# Reading a Mixed Surface: An Antibody Fv Against a Bacteriocin Immunity Protein

Our target is a bacteriocin immunity protein from Lewinellaceae, a member of a class that protects bacteria from bacteriocin toxins. The site is mostly helical, and it poses a mixed chemical problem. Greasy residues (Ile6, Leu7, Phe11, Met21, Ile56, Leu60) sit among acids (Glu13, Glu16, Asp23, Glu68) and bases (Arg20, Arg41, Lys45), with a loop at Asn63, Glu64, Pro65 and Phe66 along one side. A binder has to bury the grease without stranding the charges.

The binder is an antibody Fv, a VH paired with a VL, and its residues are numbered sequentially along each chain. All structures and outcomes here are computed, not measured: each ranking reports how a structure prediction model sees the interface, not a lab result.

Target sequence: MSINEILQAQFLEVVENQLRMDDPAETRLTLERLEQAGYSRQDSKKMISACVAVAIADTLSSNEPFDEARYIKNLNRLPDLPE

Starting design: VH: QVQLVQSGAEVKKPGASVKVSCKASGFTFTSYYIHWVRQAPGQRLEWMGWIKPSTGKTIYDAKFQGRVTITRDTSASTAYMELSSLRSEDTAVYYCARSYNGILIFAVWGQGTLVTVSS VL: DIVMTQSPDSLAVSLGERATINCKSSQSFLPDDGESISVAWYQQKPGQPPKLLIYWNVFRYSGVPDRFSGSGSGTDFTLTISSLQAEDVAVYYCKQNSPPFTFGGGTKVEIK

Co-folded model of the target and the binder:
């Protein structure tokens, strides 16, 4: 498994952890919204995981805090690309 | 420097409660989760629960549900863990640890607080 | 709850030799079913808090010597110390990273 594939799997784990904790609740609400819009559960989780990737891009390498407000803003934009 | 500094050792009798503090410094307290993990002598580490300092939301492991209360004071950058109805089996070192949102990996730990419960 | 079972309970290894520590989870979360499990590995010396070595199965934490490596997936995970040093005498724990978090029982590593 390549490093990129490993990281993608771990960003999905982050989404799964948020769903188990129901925190932030916006992750569950966004998943529900995307599924109601016709996306599969798997594709919806992948789109949400891209928002995780943006939110933690600097966290692991530079000790930056997780920017939850930015993450939630990007969730609300899905299926548009996170910024 | 990033650190978590815990309150000192406690000696308690069975039936009492203990409240351990965990003061954060060198980072934005409300941007992380604070977890509590204990270790009885010679035993494995045991996760107790966590708090999201920004909202006060808590989640407890089923083993401690009803006896543990985790709180925080954001103005003091401090988390607290209170364990009630103490028993001799609760004798352990209690740790706080920091994680990121959704990345539930513990890189920053407090020094530990020994709580001894003896009759 | 996911039970993490470590083996062996203790391990004696000559200086400069390889130490291999295994951890097995009671459940498998394969990537193709949309759920996954990852582990972290911690080192603990007497009187000290645990120290993070490996996260997300394979990634070495900052400052950890490259003689430490992690591998595995599914239910089977491994920590390898390629050339044991005296300072590596400790107890090693795996932890699965999905709530509720669970730790393995530990593996004590000693110099033979």
């Amino acid at each position: 498994m390549s490093i990129n594939e490993i990281l993608q799997a771990q960003f999905l784990e982050v989404v799964e952890n948020q769903l188990r904790m129901d925190d932030p609740a916006e992750t569950r609400l966004t998943l529900e919204r995307l599924e109601q819009a016709g996306y599969s559960r798997q594709d919806s989780k992948k789109m949400i995981s891209a928002c995780v990737a943006v939110a933690i891009a600097d966290t692991l390498s530079s000790n930056e805090p997780f920017d939850e407000a930015r993450y939630i803003k990007n969730l609300n934009r899905l299926p548009d690309l996170p910024e | 420097q990033v650190q978590l500094v815990q309150s000192g050792a406690e000696v308690k009798k069975p039936g009492a409660s203990v409240k351990v503090s965990c003061k954060a410094s060198g980072f934005t307290f409300t941007s992380y989760y604070i977890h509590w993990v204990r270790q009885a002598p010679g035993q494995r580490l045991e996760w107790m629960g966590w708090i999201k300092p920004s909202t006060g939301k808590t989640i407890y492991d089923a083993k401690f549900q009803g006896r543990v209360t985790i709180t925080r004071d954001t103005s003091a950058s401090t988390a607290y863990m209170e364990l009630s109805s103490l028993r001799s089996e609760d004798t352990a070192v209690y740790y706080c640890a920091r994680s990121y949102n959704g990345i539930l990996i513990f890189a920053v730990w407090g020094q530990g607080t020994l709580v001894t419960v003896s009759s | 709850d996911i039970v993490m079972t470590q083996s062996p309970d203790s391990l004696a290894v000559s200086l400069g030799e390889r130490a291999t520590i295994n951890c097995k989870s009671s459940q498998s979360f394969l990537p193709d079913d949309g759920e996954s499990i990852s582990v972290a590995w911690y080192q603990q010396k007497p009187g000290q808090p645990p120290k993070l070595l490996i996260y997300w199965n394979v990634f070495r934490y900052s400052g950890v010597p490259d003689r430490f490596s992690g591998s595995g997936s599914g239910t089977d995970f491994t920590l390898t110390i390629s050339s044991l040093q005296a300072e590596d005498v400790a107890v090693y724990y795996c932890k699965q990273n999905s709530p509720p978090f669970t730790f393995g029982g530990g593996t004590k590593v000693e110099i033979k």

Each variant is built on the running best and compared with it. For each one, try to guess the outcome from the mutations alone.

## 1. VH Y100R + VL N97K

This variant ranks worse than the starting design, which stays the running best. In VH CDR-H3, Tyr100 lies against the target's Thr59 and hydrogen-bonds to Asn63. Arg100 instead hydrogen-bonds to the backbone of Thr59, Ser62 and Glu64. In VL CDR-L3, the backbone of Asn97 bonds to the target's Asn17; Lys97 gives that up and rests on Glu13. Nearby, VH Leu104 loses Met21 and VL Pro99 loses Asn17. New polar contacts probably don't repay the lost packing, though the pair can't tell us which mutation costs more.

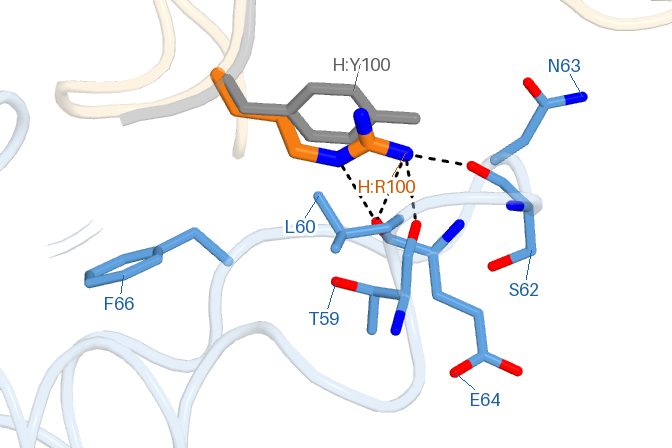
VH Y100R near the target's Thr59, Asn63 and Glu64, with the old side chain in gray, the new one in orange and the target's residues in blue. Only one of the repeated predictions is pictured each time, with dashes for its possible hydrogen bonds; a bond that most other predictions lack is treated as absent in the text.

## 2. VH R98S + VL S98R

Here we have a predicted gain, and the variant becomes the running best. VH Arg98, in CDR-H3, only grazes the target's Asn63, and Ser98 makes no steady contact, so little is given up there. VL Ser98, in CDR-L3, hydrogen-bonds to the target's Asn17. Its replacement, Arg98, trades that bond for packing along the target's Arg20, a neighbor of like charge. VL Trp56 also picks up Ile56, while VH Gly102 loses its backbone bond to Asn17. The longer VL side chain may help by covering more surface, but the two positions aren't separated, and the like charges leave some doubt.

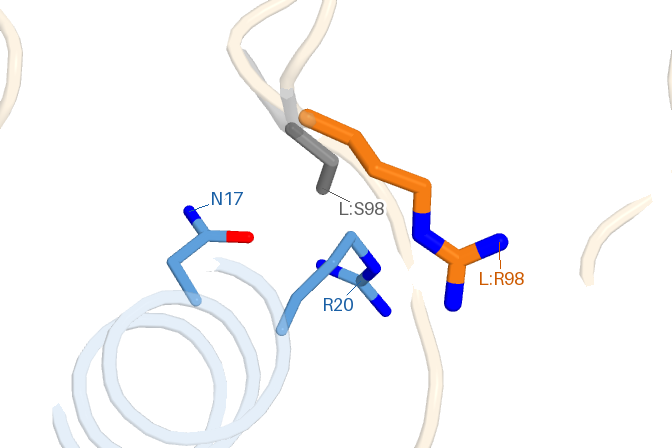
VL S98R beside the target's Asn17 and Arg20.

## 3. VH S31N + VH K57Q

The variant ranks far worse, so the running best stands. Lys57, in CDR-H2, hydrogen-bonds through its side chain to the backbone of the target's Met21 and Asp22. Gln57 makes only faint contact with Asp23. In CDR-H1, Ser31 rests on Pro65, whereas Asn31 just brushes Glu68. On the VL side, Ser38 and Asn97 lose backbone bonds to Glu13 and Asn17, and Trp56 loses Ile56. A plausible reason is that glutamine lacks lysine's positive charge, which suits this acidic corner, but S31N may share the blame.

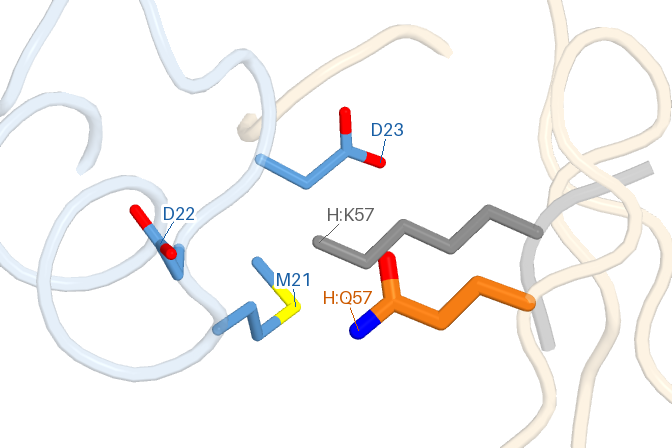
VH K57Q near the target's Met21, Asp22 and Asp23.

## 4. VH N101Q

This single mutation ranks far better and is carried forward as the running best. Asn101, in CDR-H3, sits against the target's Phe66 and hydrogen-bonds to Glu68. Gln101 keeps Phe66 and drops the bond to Glu68, while neighboring Tyr100 gains packing on Asn63. Glutamine carries the same amide on a side chain one carbon longer, and that extra reach may help. Still, the contacts, with one bond lost and one packing contact gained, don't account for so large a predicted gain.

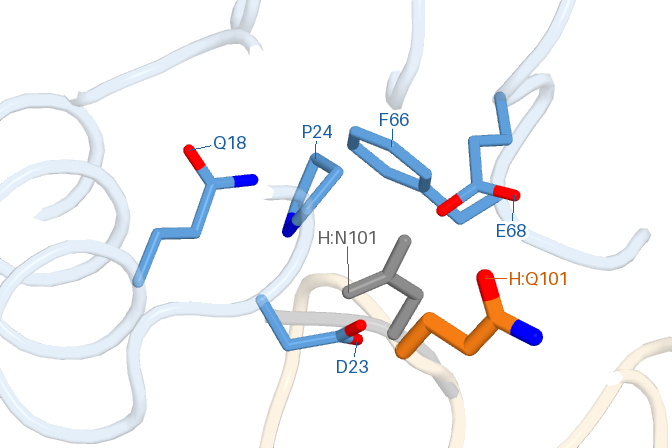
VH N101Q near the target's Phe66 and Glu68.

## 5. VH Y100F + VH L104Q

A predicted loss: the variant ranks worse and is set aside. Both positions are in CDR-H3. Tyr100 in the running best packs against the target's Thr59, Asn63 and Glu64 and hydrogen-bonds to the backbone of Asn63. Phe100, without the hydroxyl, keeps Thr59 and Asn63 but loses the bond and Glu64. Leu104 is nestled against Asn17 and Met21, and Gln104 scarcely reaches either. Gln101 does gain a bond to Glu68, yet Tyr33 loses Met21 and Ile103 loses Thr59. A polar side chain facing Met21 is a likely liability, as is the missing hydroxyl; the pair leaves their shares open.

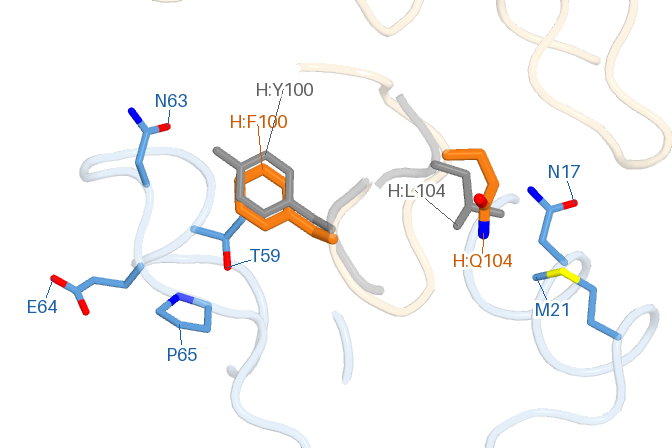
VH Y100F and L104Q around the target's Asn17, Met21, Thr59 and Asn63.

## 6. VL L30A + VL F59H

The ranking is about level, and the running best is kept. Leu30, in CDR-L1, has only a marginal contact with the target's Arg20, and Ala30 has none. Phe59, in CDR-L2, packs against Ile6 and Leu7, while His59 grazes Leu7 alone. VL Ser38 also loses a hydrogen bond to Gln10. It is striking that losing packing on two greasy residues costs so little, which suggests that this edge of the site contributes modestly to the prediction.

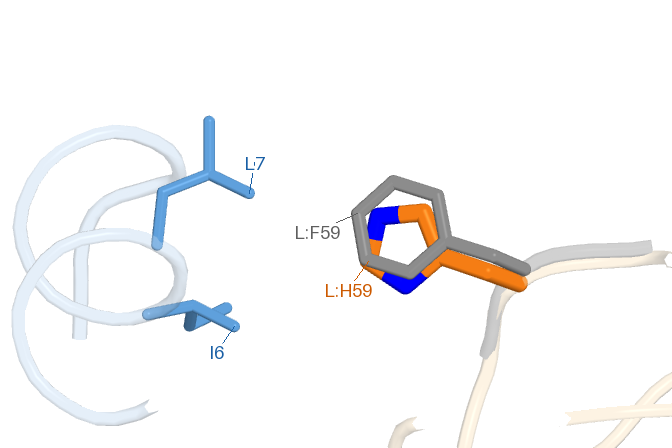
VL F59H near the target's Ile6 and Leu7.

## 7. VL D33A + VL F59I

Again there is no clear change, and the running best stays. Asp33, in CDR-L1, lies against the target's Glu16, an acid beside an acid. Ala33 touches Glu16 and Lys45 only lightly. Phe59 gives up Ile6 and Leu7, and Ile59 finds no steady partner. VH Ile103 gains packing on Leu60. Removing a like-charge pair could offset the lost packing at position 59, but since the two mutations came together, that remains a guess.

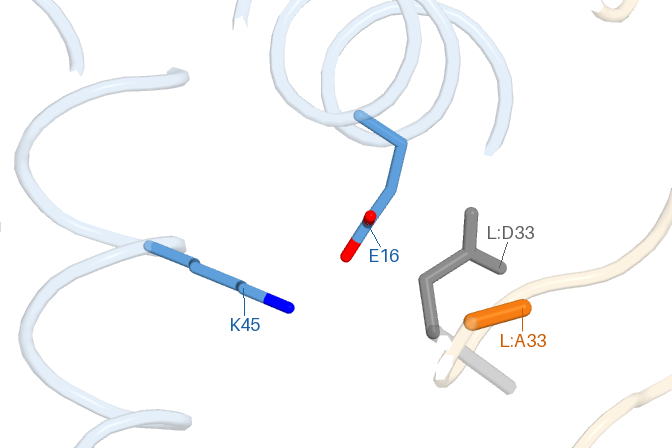
VL D33A near the target's Glu16 and Lys45.

## 8. VH K57D + VL S36R

This one ranks far worse and goes no further. Lys57 is the CDR-H2 residue that bonds to the backbone of the target's Met21 and Asp22; Asp57 makes no steady contact. In CDR-L1, Ser36 has a slight touch on Glu13, and Arg36 has none. The whole pose shifts. VH Val2 reaches Pro65, Ser31 swaps Pro65 for a bond to Glu68, and Tyr32 bonds to the backbone of Phe66. Meanwhile Lys52 loses its salt bridge with Glu68, and Ile59 loses Met21. An aspartate near Asp22 and Asp23 probably invites repulsion, though S36R can't be excluded as a contributor.

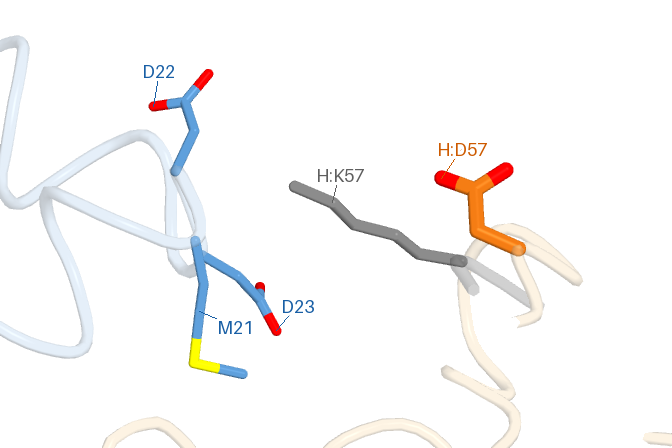
VH K57D near the target's Met21, Asp22 and Asp23.

## 9. VL P100S

The mutation leaves the ranking about where it was, and the running best is unchanged. Pro100, late in CDR-L3, has no steady target contact, and neither does Ser100. The effects are indirect: VL Arg98 gains a salt bridge with the target's Glu13, while Ser38 loses its side-chain bond to that same Glu13 and Pro99 loses Asn17. Gains and losses seem roughly to cancel.

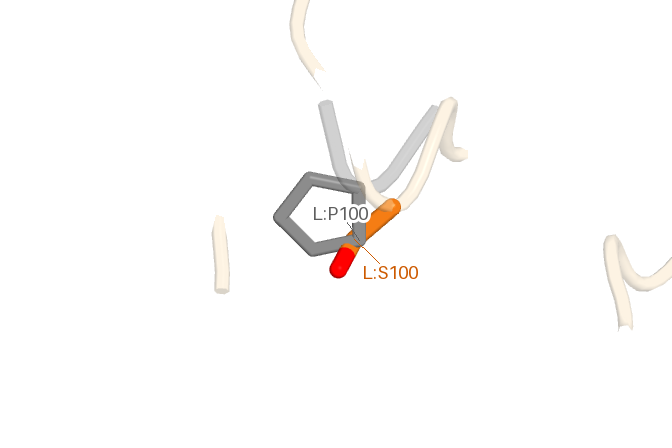
VL P100S, with no target residue close enough to be drawn.

## 10. VL D33K + VL W56Y

The variant ranks far worse, and the running best holds. Trp56, in CDR-L2, spreads over the target's Leu7, Gln10, Phe11, Ile56 and Leu60. Asp33 sits by Glu16. With Lys33 and Tyr56 in place, the model can't settle on a trustworthy pose, so there are no new contacts to interpret. Tyrosine is smaller and more polar than tryptophan, and may fill this greasy patch less well. Still, the lysine changes a charge at the same time, and the pair doesn't divide the loss.

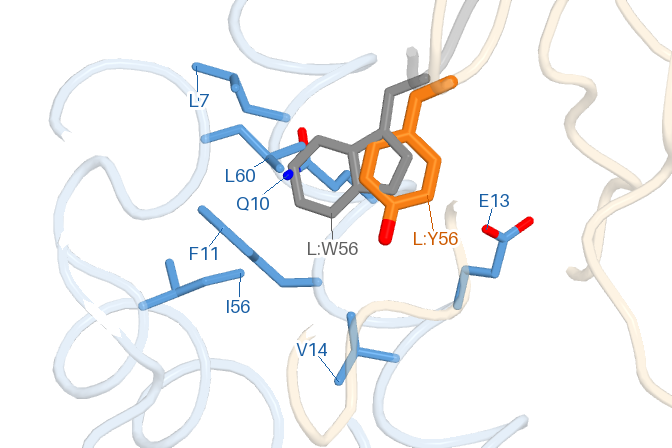
VL W56Y around the target's Leu7, Gln10, Phe11, Ile56 and Leu60.

## 11. VH S31N + VL S36G

No meaningful change in rank, and the running best remains. In CDR-H1, both Ser31 and Asn31 rest on the target's Pro65. In CDR-L1, both Ser36 and Gly36 come only lightly near Glu13. With contacts preserved, a flat result is unsurprising. It also sheds light on the earlier S31N + K57Q variant: if asparagine is tolerated at 31, more of that loss probably belongs to Lys57.

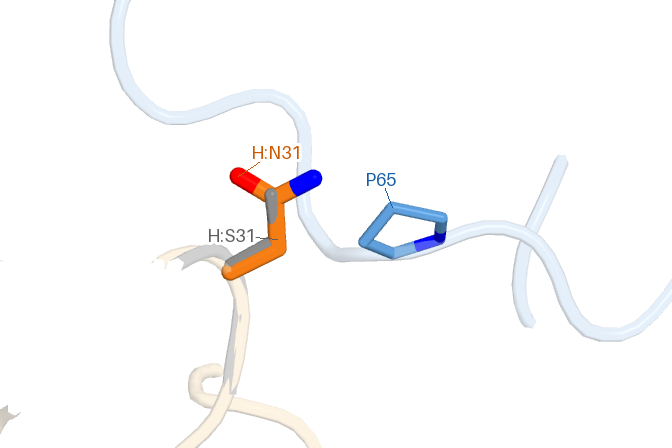
VH S31N near the target's Pro65.

## 12. VH Y100L

On its own, this mutation ranks far worse, and it is not carried forward. Tyr100, in CDR-H3, touches the target's Thr59, Asn63 and Glu64 and bonds to the backbone of Asn63. Leu100 keeps only Thr59. The damage spreads: Tyr32 loses Pro65, Tyr33 loses Met21, and VL Trp56 loses Phe11. Leucine is greasy but has neither ring nor hydroxyl, which likely explains why it can't stand in for tyrosine beside this polar loop.

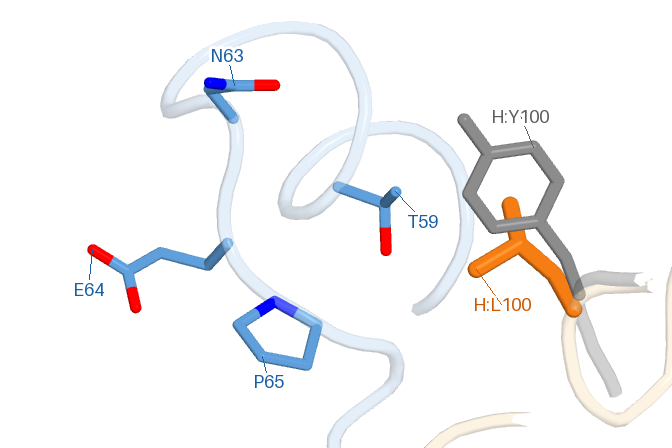
VH Y100L near the target's Thr59, Asn63, Glu64 and Pro65.

## 13. VH Y33M

Another single mutation, and a large predicted loss; the running best stays. Tyr33, in CDR-H1, packs on the target's Met21 and hydrogen-bonds to Asp23. Met33 retains only a weak touch on Asp23. Tyr100 gains a bond to Asn63, which evidently doesn't compensate. Methionine has no hydroxyl with which to bond to the aspartate, a likely part of the cost.

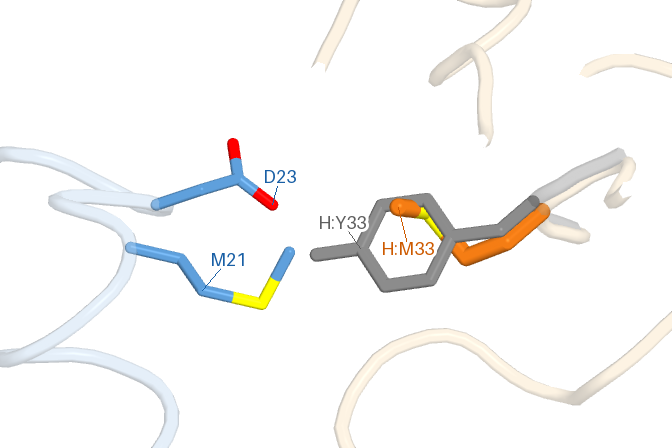
VH Y33M near the target's Met21 and Asp23.

## 14. VH L104Y

The variant ranks far worse, leaving the running best in place. In CDR-H3, Leu104 and Tyr104 both pack against the target's Asn17 and Met21, so the direct contacts look intact. The neighbors tell more: Tyr33 loses Met21, Tyr100 loses Asn63 and Ile103 loses Thr59, while Gln101 gains a bond and packing at Glu68. The bulkier ring probably crowds the residues around it.

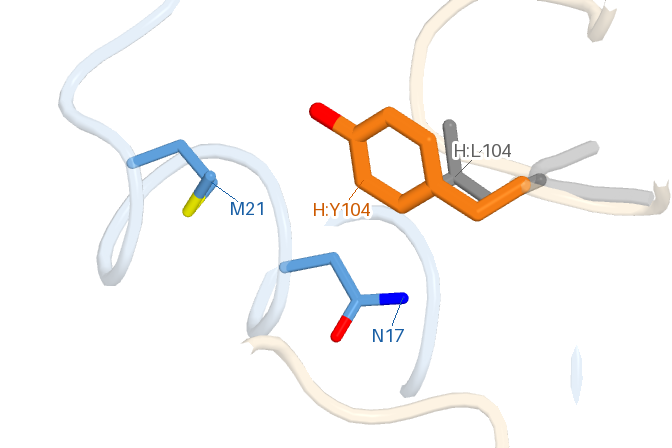
VH L104Y near the target's Asn17 and Met21.

## 15. VH G102S + VH I103S

This pair ranks far worse and is dropped. Gly102, in CDR-H3, skims the target's Val14, Ile56 and Phe66, while Ile103 packs on Ile56 and Thr59. Neither serine keeps a steady contact, and Tyr33 loses Met21. Swapping isoleucine for small, polar serine likely forfeits greasy burial, but the glycine changes too, so the split is unknown.

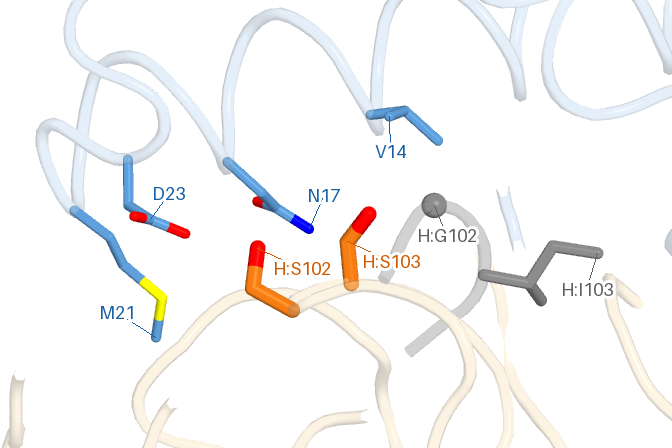
VH G102S and I103S, with the old binder laid onto the new pose, near the target's Val14, Asn17, Met21 and Asp23.

## 16. VH G102T

Here glycine 102 changes alone, and the variant ranks worse; the running best is kept. Thr102 actually packs more firmly on the target's Val14, Ile56 and Phe66 than Gly102 does. Around it, though, Tyr100 loses Asn63, Ile103 loses Thr59 and VL Trp56 loses Leu60. The added side chain probably takes up room that its neighbors need.

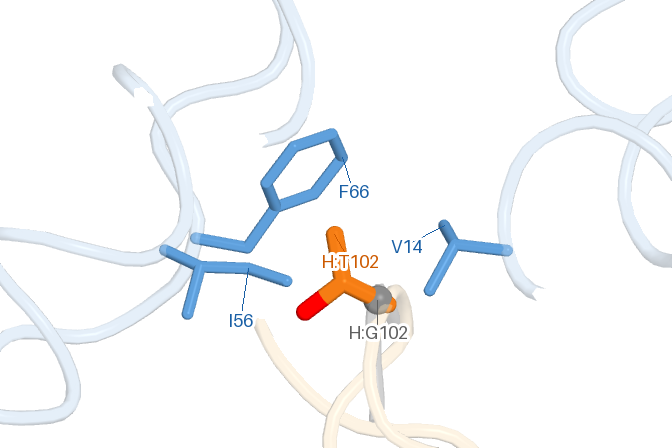
VH G102T near the target's Val14, Ile56 and Phe66.

## 17. VH W50M + VH S98R

A predicted gain: the variant ranks better and becomes the running best. Trp50, in CDR-H2, packs on the target's Met21 and Asp23. Met50 keeps Met21 and releases Asp23. In CDR-H3, neither Ser98 nor Arg98 has a steady target contact, and the mutation restores the starting residue. A flexible, greasy methionine may suit Met21 better than a broad ring, but the contacts don't show a clear source for the gain, and the pair leaves the credit shared.

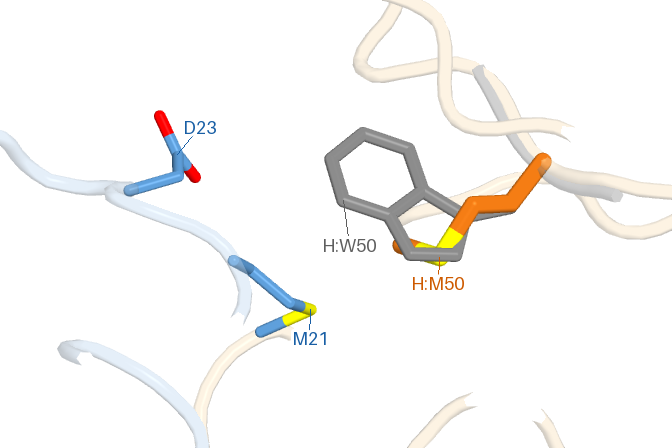
VH W50M near the target's Met21 and Asp23.

## The overall best

The last variant is the best overall, and it ranks far better than the starting design. It differs by three mutations: VH W50M, VH N101Q and VL S98R.

Final design: VH: QVQLVQSGAEVKKPGASVKVSCKASGFTFTSYYIHWVRQAPGQRLEWMGMIKPSTGKTIYDAKFQGRVTITRDTSASTAYMELSSLRSEDTAVYYCARSYQGILIFAVWGQGTLVTVSS VL: DIVMTQSPDSLAVSLGERATINCKSSQSFLPDDGESISVAWYQQKPGQPPKLLIYWNVFRYSGVPDRFSGSGSGTDFTLTISSLQAEDVAVYYCKQNRPPFTFGGGTKVEIK

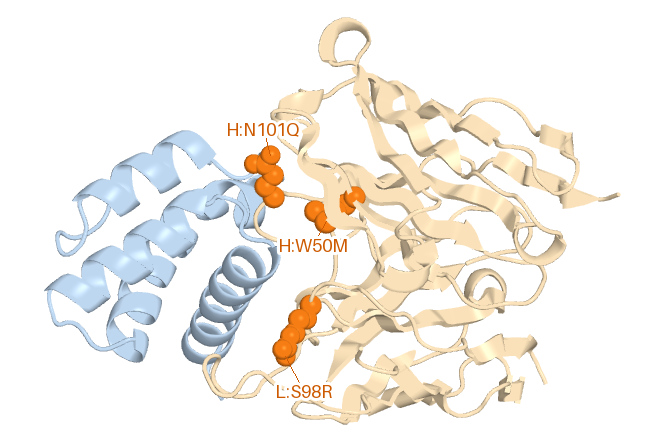
The whole final complex, target in pale blue and binder in pale orange, with the side chains that differ from the start as orange spheres.

## What this target wants from a binder

The predictions favor a greasy center ringed by well-placed polar groups. At the target's Met21, they favor leucine at VH 104: tyrosine alone ranks far worse, and glutamine ranks worse in a pair. Methionine at VH 50 looks favorable there too, though its gain is shared.

Tyrosines matter at VH 33 and VH 100, where a ring and a hydroxyl serve Met21 and Asp23 in one case and the Thr59 to Glu64 stretch in the other. Every replacement tried at either position loses, with leucine at 100 and methionine at 33 the clearest evidence.

Near Asp22 and Asp23, keep a lysine at VH 57; glutamine and aspartate both come with large losses, each in a pair. VH Lys52, never varied, forms salt bridges with Asp23 and Glu68 in the final model, so it is sensible to leave it alone.

At VH 101, glutamine beside Phe66 is the best-isolated gain. Next to it, keep Gly102 small, since threonine alone costs rank. A greasy Ile103 and a broad VL Trp56 over Ile56 and Leu60 also look valuable, although both were tested only in pairs.

VL 98 appears to welcome arginine, with its credit shared. VL 59 looks forgiving, and so do VH 31 and VL 100. The things to avoid are acids near Asp22 and Asp23, polar swaps in the greasy center, and added bulk in the tight middle of CDR-H3.